Designing a minibinder for an SRPBCC family protein

The target is an SRPBCC family protein from Rhodovulum.

Target sequence: MILSCQEDISAPIEQVFARLTDFARFERAIETRGGDVARHEGAPEGPGPGLAWTIRLHFHGAHREIEAELTDYAPPSALRLGAASSGLGAEGIVELAALAEGLTRLSVAIDLGPRTLGGRVLMQTLKLARGKLAEEMEAGLARLARRIEAEAAG

Starting binder: SEEEEEEDGESEEEILERRLEELRRQRNEIKKMYREYKGEYKEAKKNGDPLVKEYEEILKYLKNQIKIYDRKIKEVKRELRRLR

Structure prediction before any mutation:
Amino acid sequence: MILSCQEDISAPIEQVFARLTDFARFERAIETRGGDVARHEGAPEGPGPGLAWTIRLHFHGAHREIEAELTDYAPPSALRLGAASSGLGAEGIVELAALAEGLTRLSVAIDLGPRTLGGRVLMQTLKLARGKLAEEMEAGLARLARRIEAEAAG
Amino acid sequence: SEEEEEEDGESEEEILERRLEELRRQRNEIKKMYREYKGEYKEAKKNGDPLVKEYEEILKYLKNQIKIYDRKIKEVKRELRRLR
């Protein structure tokens, strides 16, 4: 199952990329929503492949434990993340394009796939809610885009 | 010309009724899944299949999903009753 969305952001590409890779902000957001996040030790200093997290949160009727890793890091234009939870795997692709000075297109795609029999069942129930998942992803990206613009203006 | 004129006029009651139908549809799909996996579970149990434990967890998960949808349906029904 592939979910994708994009936003045009009135900010320079370097500022957009810096905000998207401010992982501490995303970690705090998870915790504010009642989740738990732990960054793995032994990761390289600074952003780059090998950064990894264990995330615990409630999603789609159950508590989930997610292992996530930054698998590709190409400032200022791209990054990739891999994630796994019991029975599902996910790959996330984040791409930025400078459309003009001070105007950046952010594209996000998530590809979810089952890895086990239980993951197939979970995927089937997620597909029933695909429209709601897509709406929530689009709304979240729009909120992030507007926040980035506000920070760049200020 | 061909106009879609009905999109903007929905009452709160019509929105809730549409949500109720969607929740019922989704619950019915999960009930179908439960019946299909219960059949597979019974076959796996007869054959001593090593996946029996996984089927048990799948059935438990699907039963919980049905309960979640039942609660959502009850909440929408209660809200509809309040409006009437």
């Amino acid at each position: 199952m592939i979910l994708s969305c994009q936003e045009d952001i009135s900010a320079p590409i370097e500022q957009v990329f810096a905000r998207l890779t401010d992982f501490a902000r995303f970690e705090r957001a998870i915790e504010t929503r009642g989740g738990d996040v732990a960054r793995h030790e032994g990761a390289p200093e600074g952003p780059g492949p090998g950064l990894a997290w264990t995330i615990r949160l409630h999603f789609h009727g159950a508590h989930r434990e997610i292992e996530a890793e930054l698998t590709d890091y190409a400032p200022p234009s791209a990054l990739r993340l891999g994630a796994a939870s019991s029975g599902l795997g996910a790959e996330g692709i984040v791409e930025l394009a400078a459309l003009a000075e001070g105007l950046t297109r952010l594209s996000v795609a998530i590809d979810l796939g089952p890895r086990t029999l239980g993951g197939r069942v979970l995927m089937q129930t997620l597909k029933l809610a695909r429209g709601k998942l897509a709406e929530e992803m689009e709304a979240g990206l729009a909120r992030l885009a507007r926040r980035i613009e506000a920070e760049a203006a200020g | 010309s061909e106009e879609e004129e009905e999109e903007d006029g929905e009452s709160e009651e019509e929105i809730l009724e549409r949500r109720l139908e969607e929740l019922r549809r989704q619950r019915n799909e999960i009930k179908k899944m439960y019946r299909e996996y219960k059949g597979e579970y019974k076959e796996a149990k007869k054959n001593g299949d090593p996946l029996v434990k996984e089927y048990e967890e799948i059935l438990k998960y699907l039963k919980n999903q049905i309960k979640i949808y039942d609660r959502k349906i009850k909440e929408v029904k209660r809200e509809l009753r309040r409006l009437r």

All structures and effects described here come from computation, and none has been measured in an experiment.

1. The first variant pairs L51F and L62F in the binder's second helix. Leu51 has no lasting contact with the target, while Leu62 rests against the target's Val121. Predicted binding is sharply reduced. The model cannot place this binder reliably, so there are no new contacts to read. A rigid phenylalanine ring may be too bulky where leucine fits against valine, though either edit could be responsible.

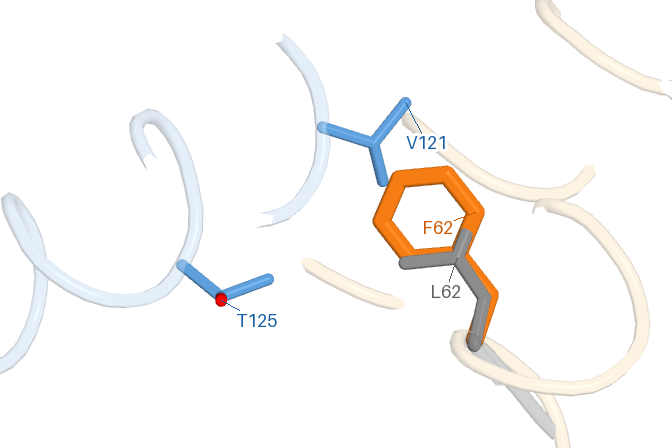
L62F overlaid on the starting pose near target Val121 and Thr125, with the old side chain in gray, the new one in orange and target residues in blue. Dashes in these pictures mark polar contacts in a single prediction; a bond that most other predictions lack is treated as absent in the text.

2. Y55H and N64T also fall in the second helix, where Tyr55 lies against target Leu117 and Asn64 only grazes target Gly61. The pair is predicted to be very harmful, and no dependable binding position emerges. Histidine offers a leucine less nonpolar surface than tyrosine does, and threonine is a poor helix former, so both are plausible causes.

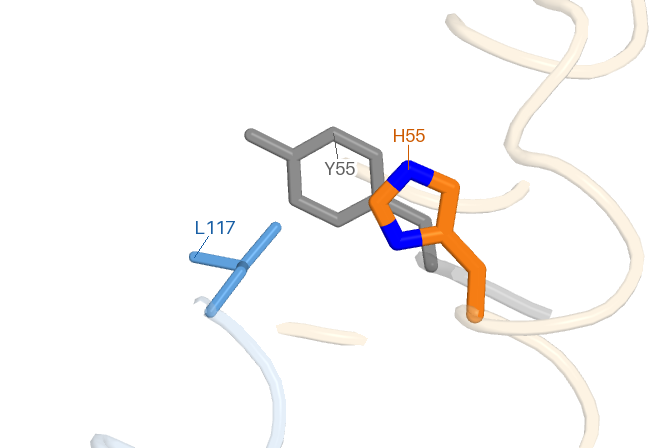
Y55H beside target Leu117.

3. This variant puts E29Y in the first helix and E54Q in the second. Glu29 leans on target Leu128, and Glu54 just brushes target Leu117. It comes out far behind the starting design in the prediction, with its placement uncertain. Tyrosine might seem a natural partner for leucine, but its ring may not fit here, and the effect of neutralizing Glu54 cannot be separated out.

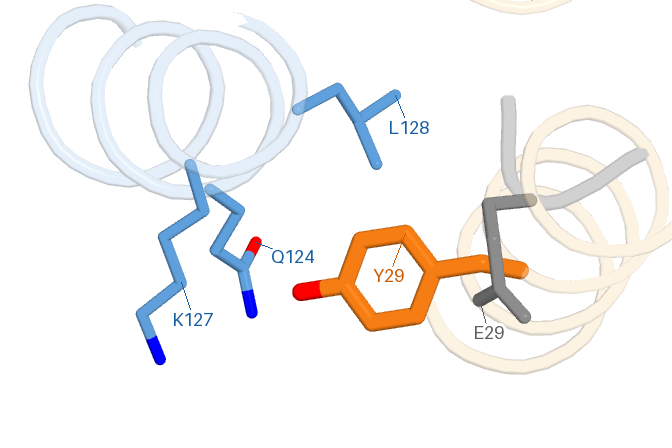
E29Y with target Gln124, Lys127 and Leu128.

4. Q26M and Y37W alter the first helix. Gln26 hydrogen bonds to the backbone of target Leu128, while Tyr37 sits against target Val121 and hydrogen bonds to target Gln124. The variant is predicted to bind much worse. Trp37 keeps both of those contacts and reaches target Leu117, but Met26 hardly meets Leu128, and the binder's Met33 trades target Thr125 for Leu128. Methionine cannot replace glutamine's hydrogen bond, which may account for the loss, although the larger tryptophan could also disturb the fit.

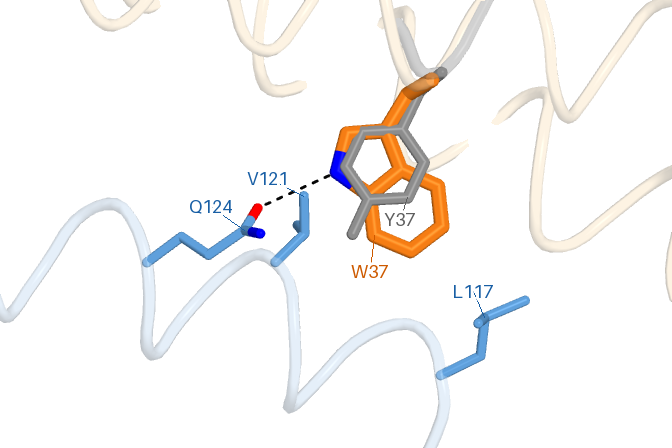
Y37W among target Leu117, Val121 and Gln124.

5. L51F now appears with E54L. Leu51 makes no consistent target contact, and Glu54 sits at the fringe of target Leu117. By the model, this binder is far less likely to bind, and its position cannot be pinned down. The starting contacts offer little explanation. Making exposed positions more hydrophobic may favor competing arrangements over one well-defined fit.

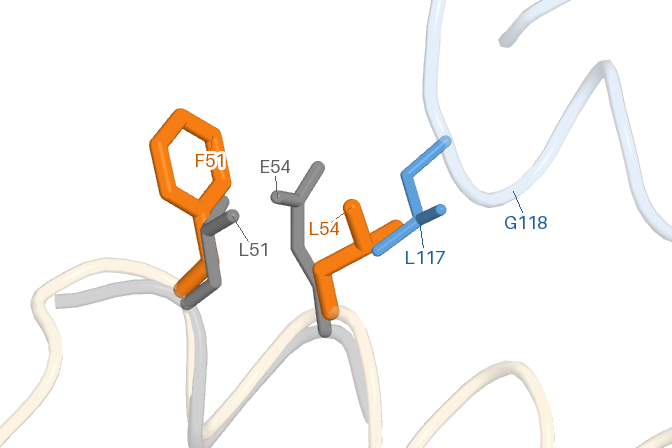
L51F and E54L overlaid on the starting pose near target Leu117 and Gly118.

6. I30Y and I58V replace an isoleucine in each helix. Ile30 contacts target Leu128, and Ile58 nestles against target Leu117, Gly118 and Val121. Predicted binding drops steeply. Tyr30 meets target Thr125 instead of Leu128, and the shorter Val58 no longer reaches Gly118. The binder's Gln26 and Tyr61 lose their hydrogen bonds, and Tyr61 leaves target Leu122. In exchange, its Tyr37 gains target Leu117 and Arg120, and its Glu40 forms a salt bridge with Arg120. The size changes seem to shift the interface, with the new contacts failing to repay the lost ones.

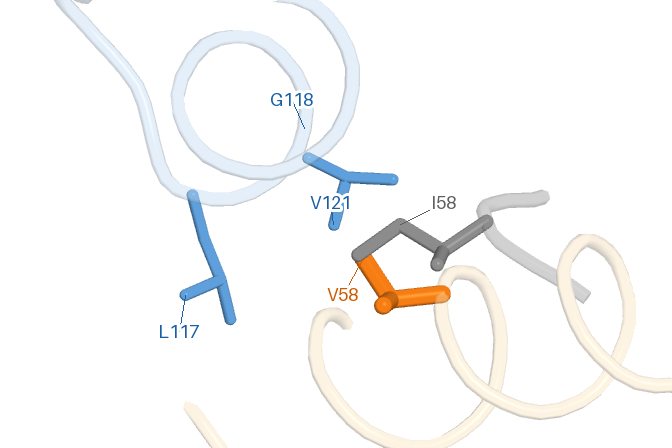
I58V against target Leu117, Gly118 and Val121.

7. Next come E54M and Y61N. Glu54 makes only glancing contact with target Leu117, whereas Tyr61 covers target Val121, Leu122 and Thr125 and hydrogen bonds to that threonine. The variant falls far behind in the prediction. It docks differently, with Met54 against target Leu126, Ala129 and Leu133, and Asn61 retaining just a hydrogen bond to Thr125. Removing the broad ring while adding a greasy side chain elsewhere probably encourages the move.

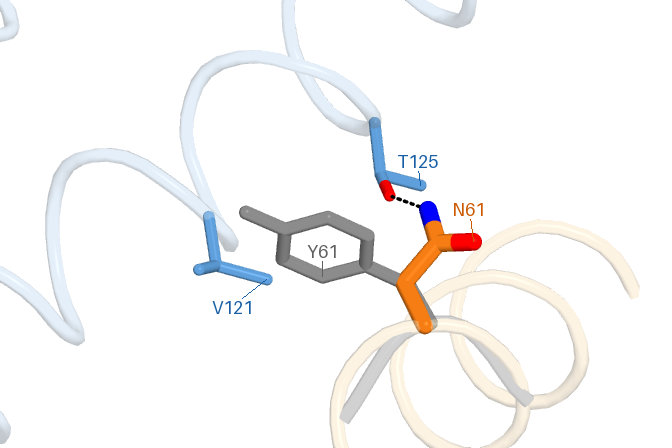
Y61N near target Val121 and Thr125, with the old binder overlaid on the variant's pose.

8. I30M and L62A change the side chains that meet target Leu128 and Val121, respectively. Together they are predicted to be severely harmful, and the model finds no convincing arrangement for the complex. Alanine probably leaves a gap beside Val121, while flexible methionine may not reproduce the shape of branched isoleucine. Both Leu62 variants fare badly, which hints that its size matters, though each carries another edit.

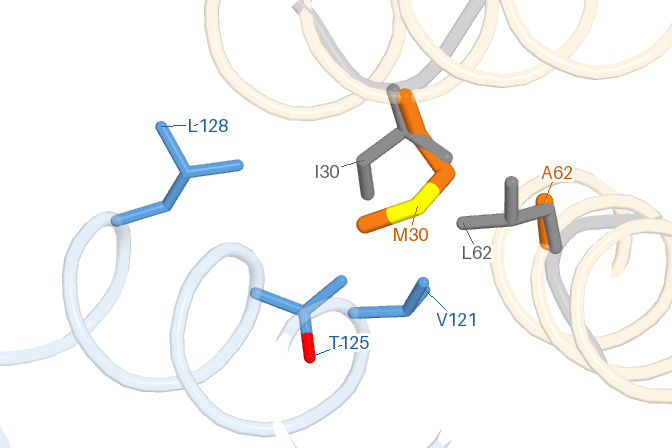
I30M and L62A overlaid on the starting pose near target Val121, Thr125 and Leu128.

9. Y37F is combined with Q65Y. Tyr37 touches target Val121 and hydrogen bonds to target Gln124, and Gln65 lightly contacts His60 in a target loop. Predicted binding is greatly reduced, with no trustworthy placement. Phenylalanine lacks the hydroxyl needed for that hydrogen bond, but it is also possible that tyrosine at position 65 crowds the loop.

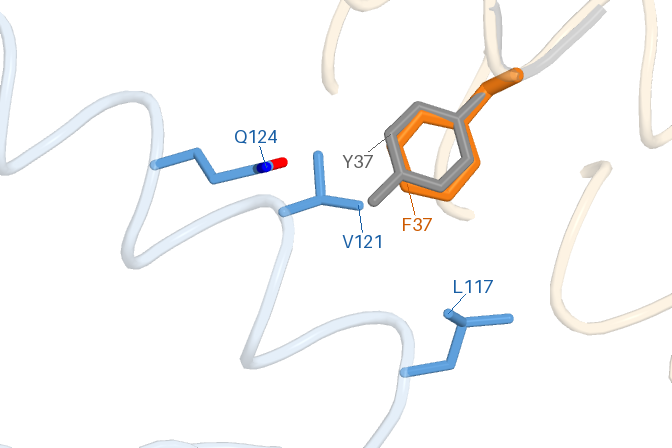
Y37F overlaid on the starting pose near target Leu117, Val121 and Gln124.

10. E7A lies in a binder loop and I68Y in the second helix. Neither Glu7 nor Ile68 is in regular contact with the target. Predicted binding is improved, and this variant becomes the working design. Ala7 stays clear of the target, but Tyr68 settles against target His60 and Gly61, and the binder's Gln65 gains a hydrogen bond to the Gly61 backbone. Its Tyr37 loses the bond to target Gln124, so that bond appears dispensable. The likeliest explanation is that the long, flat tyrosine extends the interface onto the loop, although E7A may contribute.

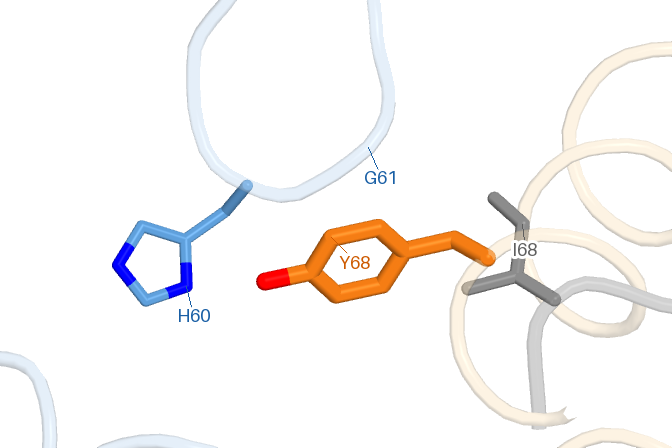
I68Y beside target His60 and Gly61.

11. R19Y and D70E are made on this new background. Arg19, in the first helix, sits near the like charge of target Lys132, and Asp70 is off the interface. Predicted binding is essentially unchanged, so neither edit is kept. Neither Tyr19 nor Glu70 holds a contact with the target. Any repulsion between the arginine and lysine may be weak, since long, exposed side chains can bend apart.

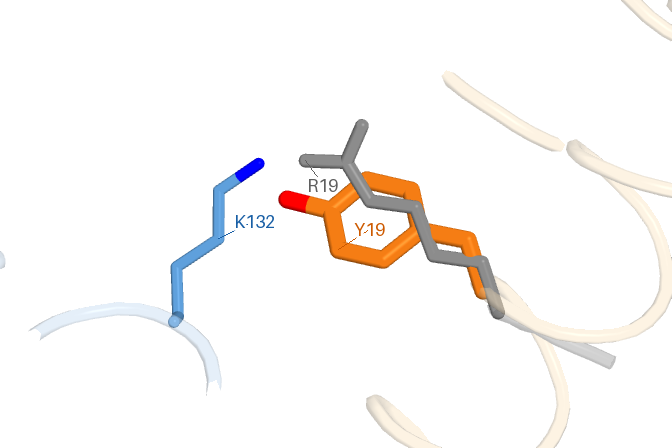
R19Y near target Lys132.

12. E43R reverses a charge in the first helix, and K72L removes one from the second. Neither original residue has a stable target contact. The variant comes out ahead in the prediction, and both edits join E7A and I68Y in the working design. Arg43 and Leu72 do not engage the target either, and the binder's Gln65 loses its bond to the backbone of target Gly61. The contacts do not explain the gain, which might arise within the binder itself.

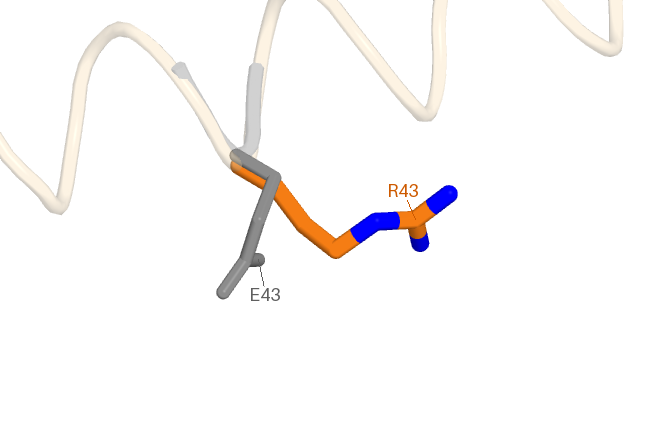
E43R, with no target residue close enough to be drawn.

13. R19Y is now paired with Y61M. Arg19 neighbors target Lys132, while Tyr61 in the working design lies against target Leu122 and Thr125 and hydrogen bonds to the latter. This variant is predicted to bind worse and is set aside. Tyr19 rests on Lys132, Met61 contacts target Val121 and Leu122, and the binder's Gln65 hydrogen bonds to target His60. Methionine preserves nonpolar contact but gives up Thr125, which may contribute to the decline.

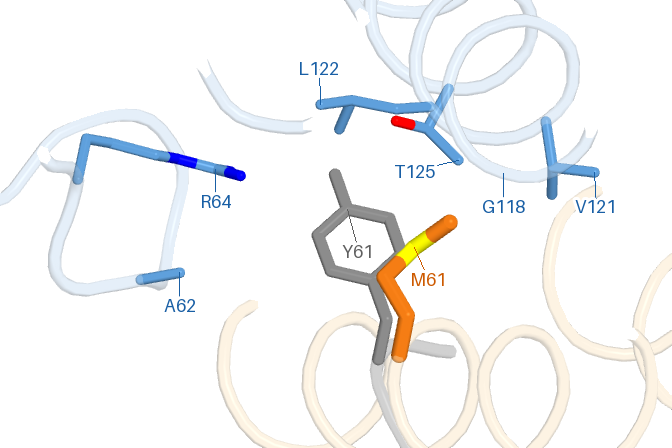
Y61M with target Val121, Leu122 and Thr125 among the surrounding residues.

14. Here R19Y comes with Y69R. Arg19 is close to target Lys132, and Tyr69, in the second helix, skims target Ala129. The prediction shows no real difference, and the working design stands. Tyr19 only grazes Lys132, Arg69 brushes target Thr125 and Ala129, and the binder's Gln65 regains its bond to the backbone of target Gly61. Both edited positions seem too peripheral to matter much.

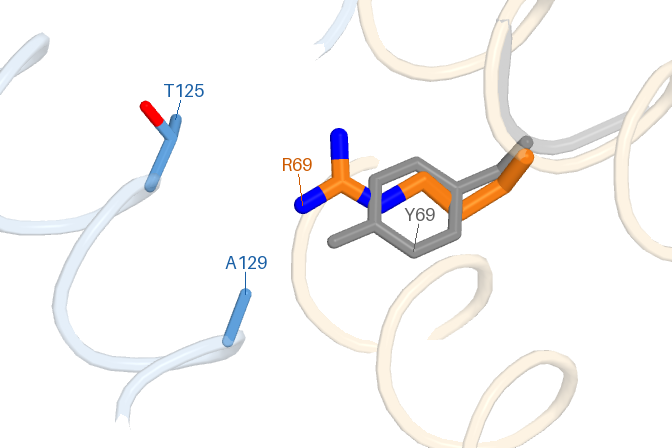
Y69R near target Thr125 and Ala129.

15. E14R and Y69R introduce an arginine into each helix. Glu14 is away from the interface, and Tyr69 has only its faint contact with target Ala129. The pair is predicted to be harmless but no help, and is not carried forward. Arg14 stays off the target, Arg69 again skims Thr125 and Ala129, and the binder's Gln65 again bonds to target Gly61. Adding positive charge is evidently not enough by itself.

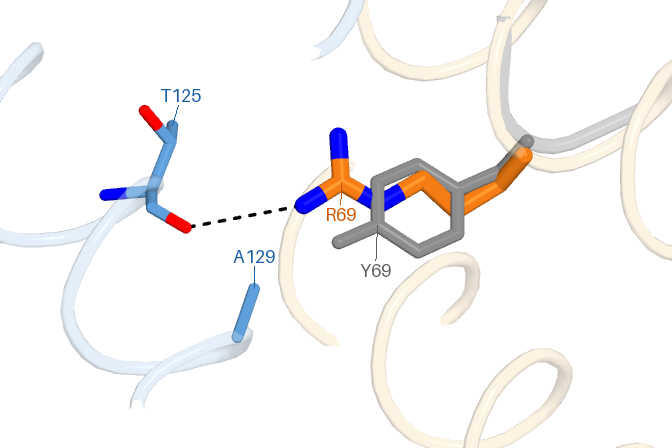
Y69R alongside target Thr125 and Ala129.

16. E29Q accompanies Y61M. Glu29 rests on target Leu128, and Tyr61 contacts target Leu122 and hydrogen bonds to target Thr125. Predicted binding stays about level, so the working design is retained. Gln29, similar in shape to glutamate, keeps the Leu128 contact. Met61 again meets Val121 and Leu122, and the binder's Gln65 bonds to target His60. Losing the Thr125 bond is therefore tolerable in this pairing, suggesting that the decline in variant 13 depends on the combination of edits.

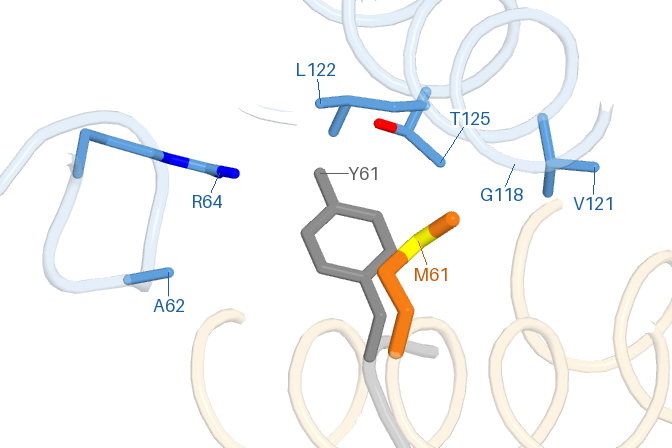
Y61M surrounded by target residues including Val121, Leu122 and Thr125.

The best design overall is variant 12, carrying E7A, E43R, I68Y and K72L. It is predicted to bind far better than the starting design, and its interface is modelled with confidence.

Final binder: SEEEEEADGESEEEILERRLEELRRQRNEIKKMYREYKGEYKRAKKNGDPLVKEYEEILKYLKNQIKYYDRLIKEVKRELRRLR

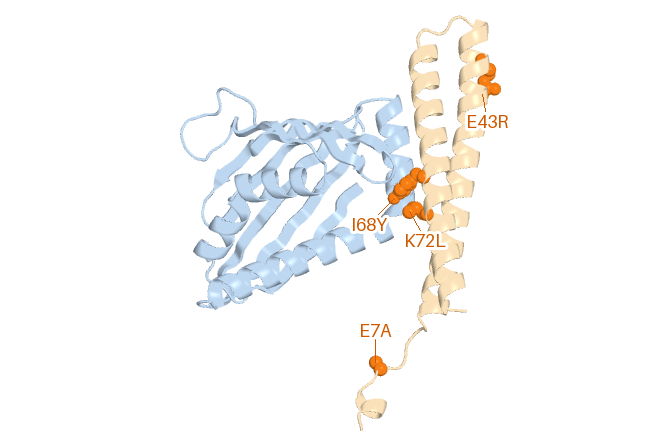
The final complex, with the target in pale blue, the binder in pale orange and side chains that differ from the start as orange spheres.

The predictions favor a binder that fits closely along the target helix from Leu117 to Leu128. On the binder, that means an aromatic Tyr55 against target Leu117, branched Ile58 over Leu117, Gly118 and Val121, and Leu62 and Tyr37 against Val121. Further along, Met33 meets target Gln124, while Ile30 and a glutamate or glutamine at position 29 cover Leu128, and Gln26 hydrogen bonds to its backbone. Position 61 seems to need a large, mostly nonpolar side chain against target Leu122, with tyrosine adding a bond to Thr125. At the target's His60 and Gly61 loop, the model favors the ring of Tyr68 and a polar Gln65, which bonds to the His60 backbone in the final design.

Because every edit came with a partner, these preferences remain inferences. The predictions argue against resizing the tightly fitted side chains at positions 30, 58 and 62, putting a small polar residue at 61, or making 51 and 54 more hydrophobic. Positions 14, 69 and 70 appear tolerant, and removing the like charge near target Lys132 brings no predicted gain. The more promising approach is to preserve the hydrophobic center and add contact at its edge.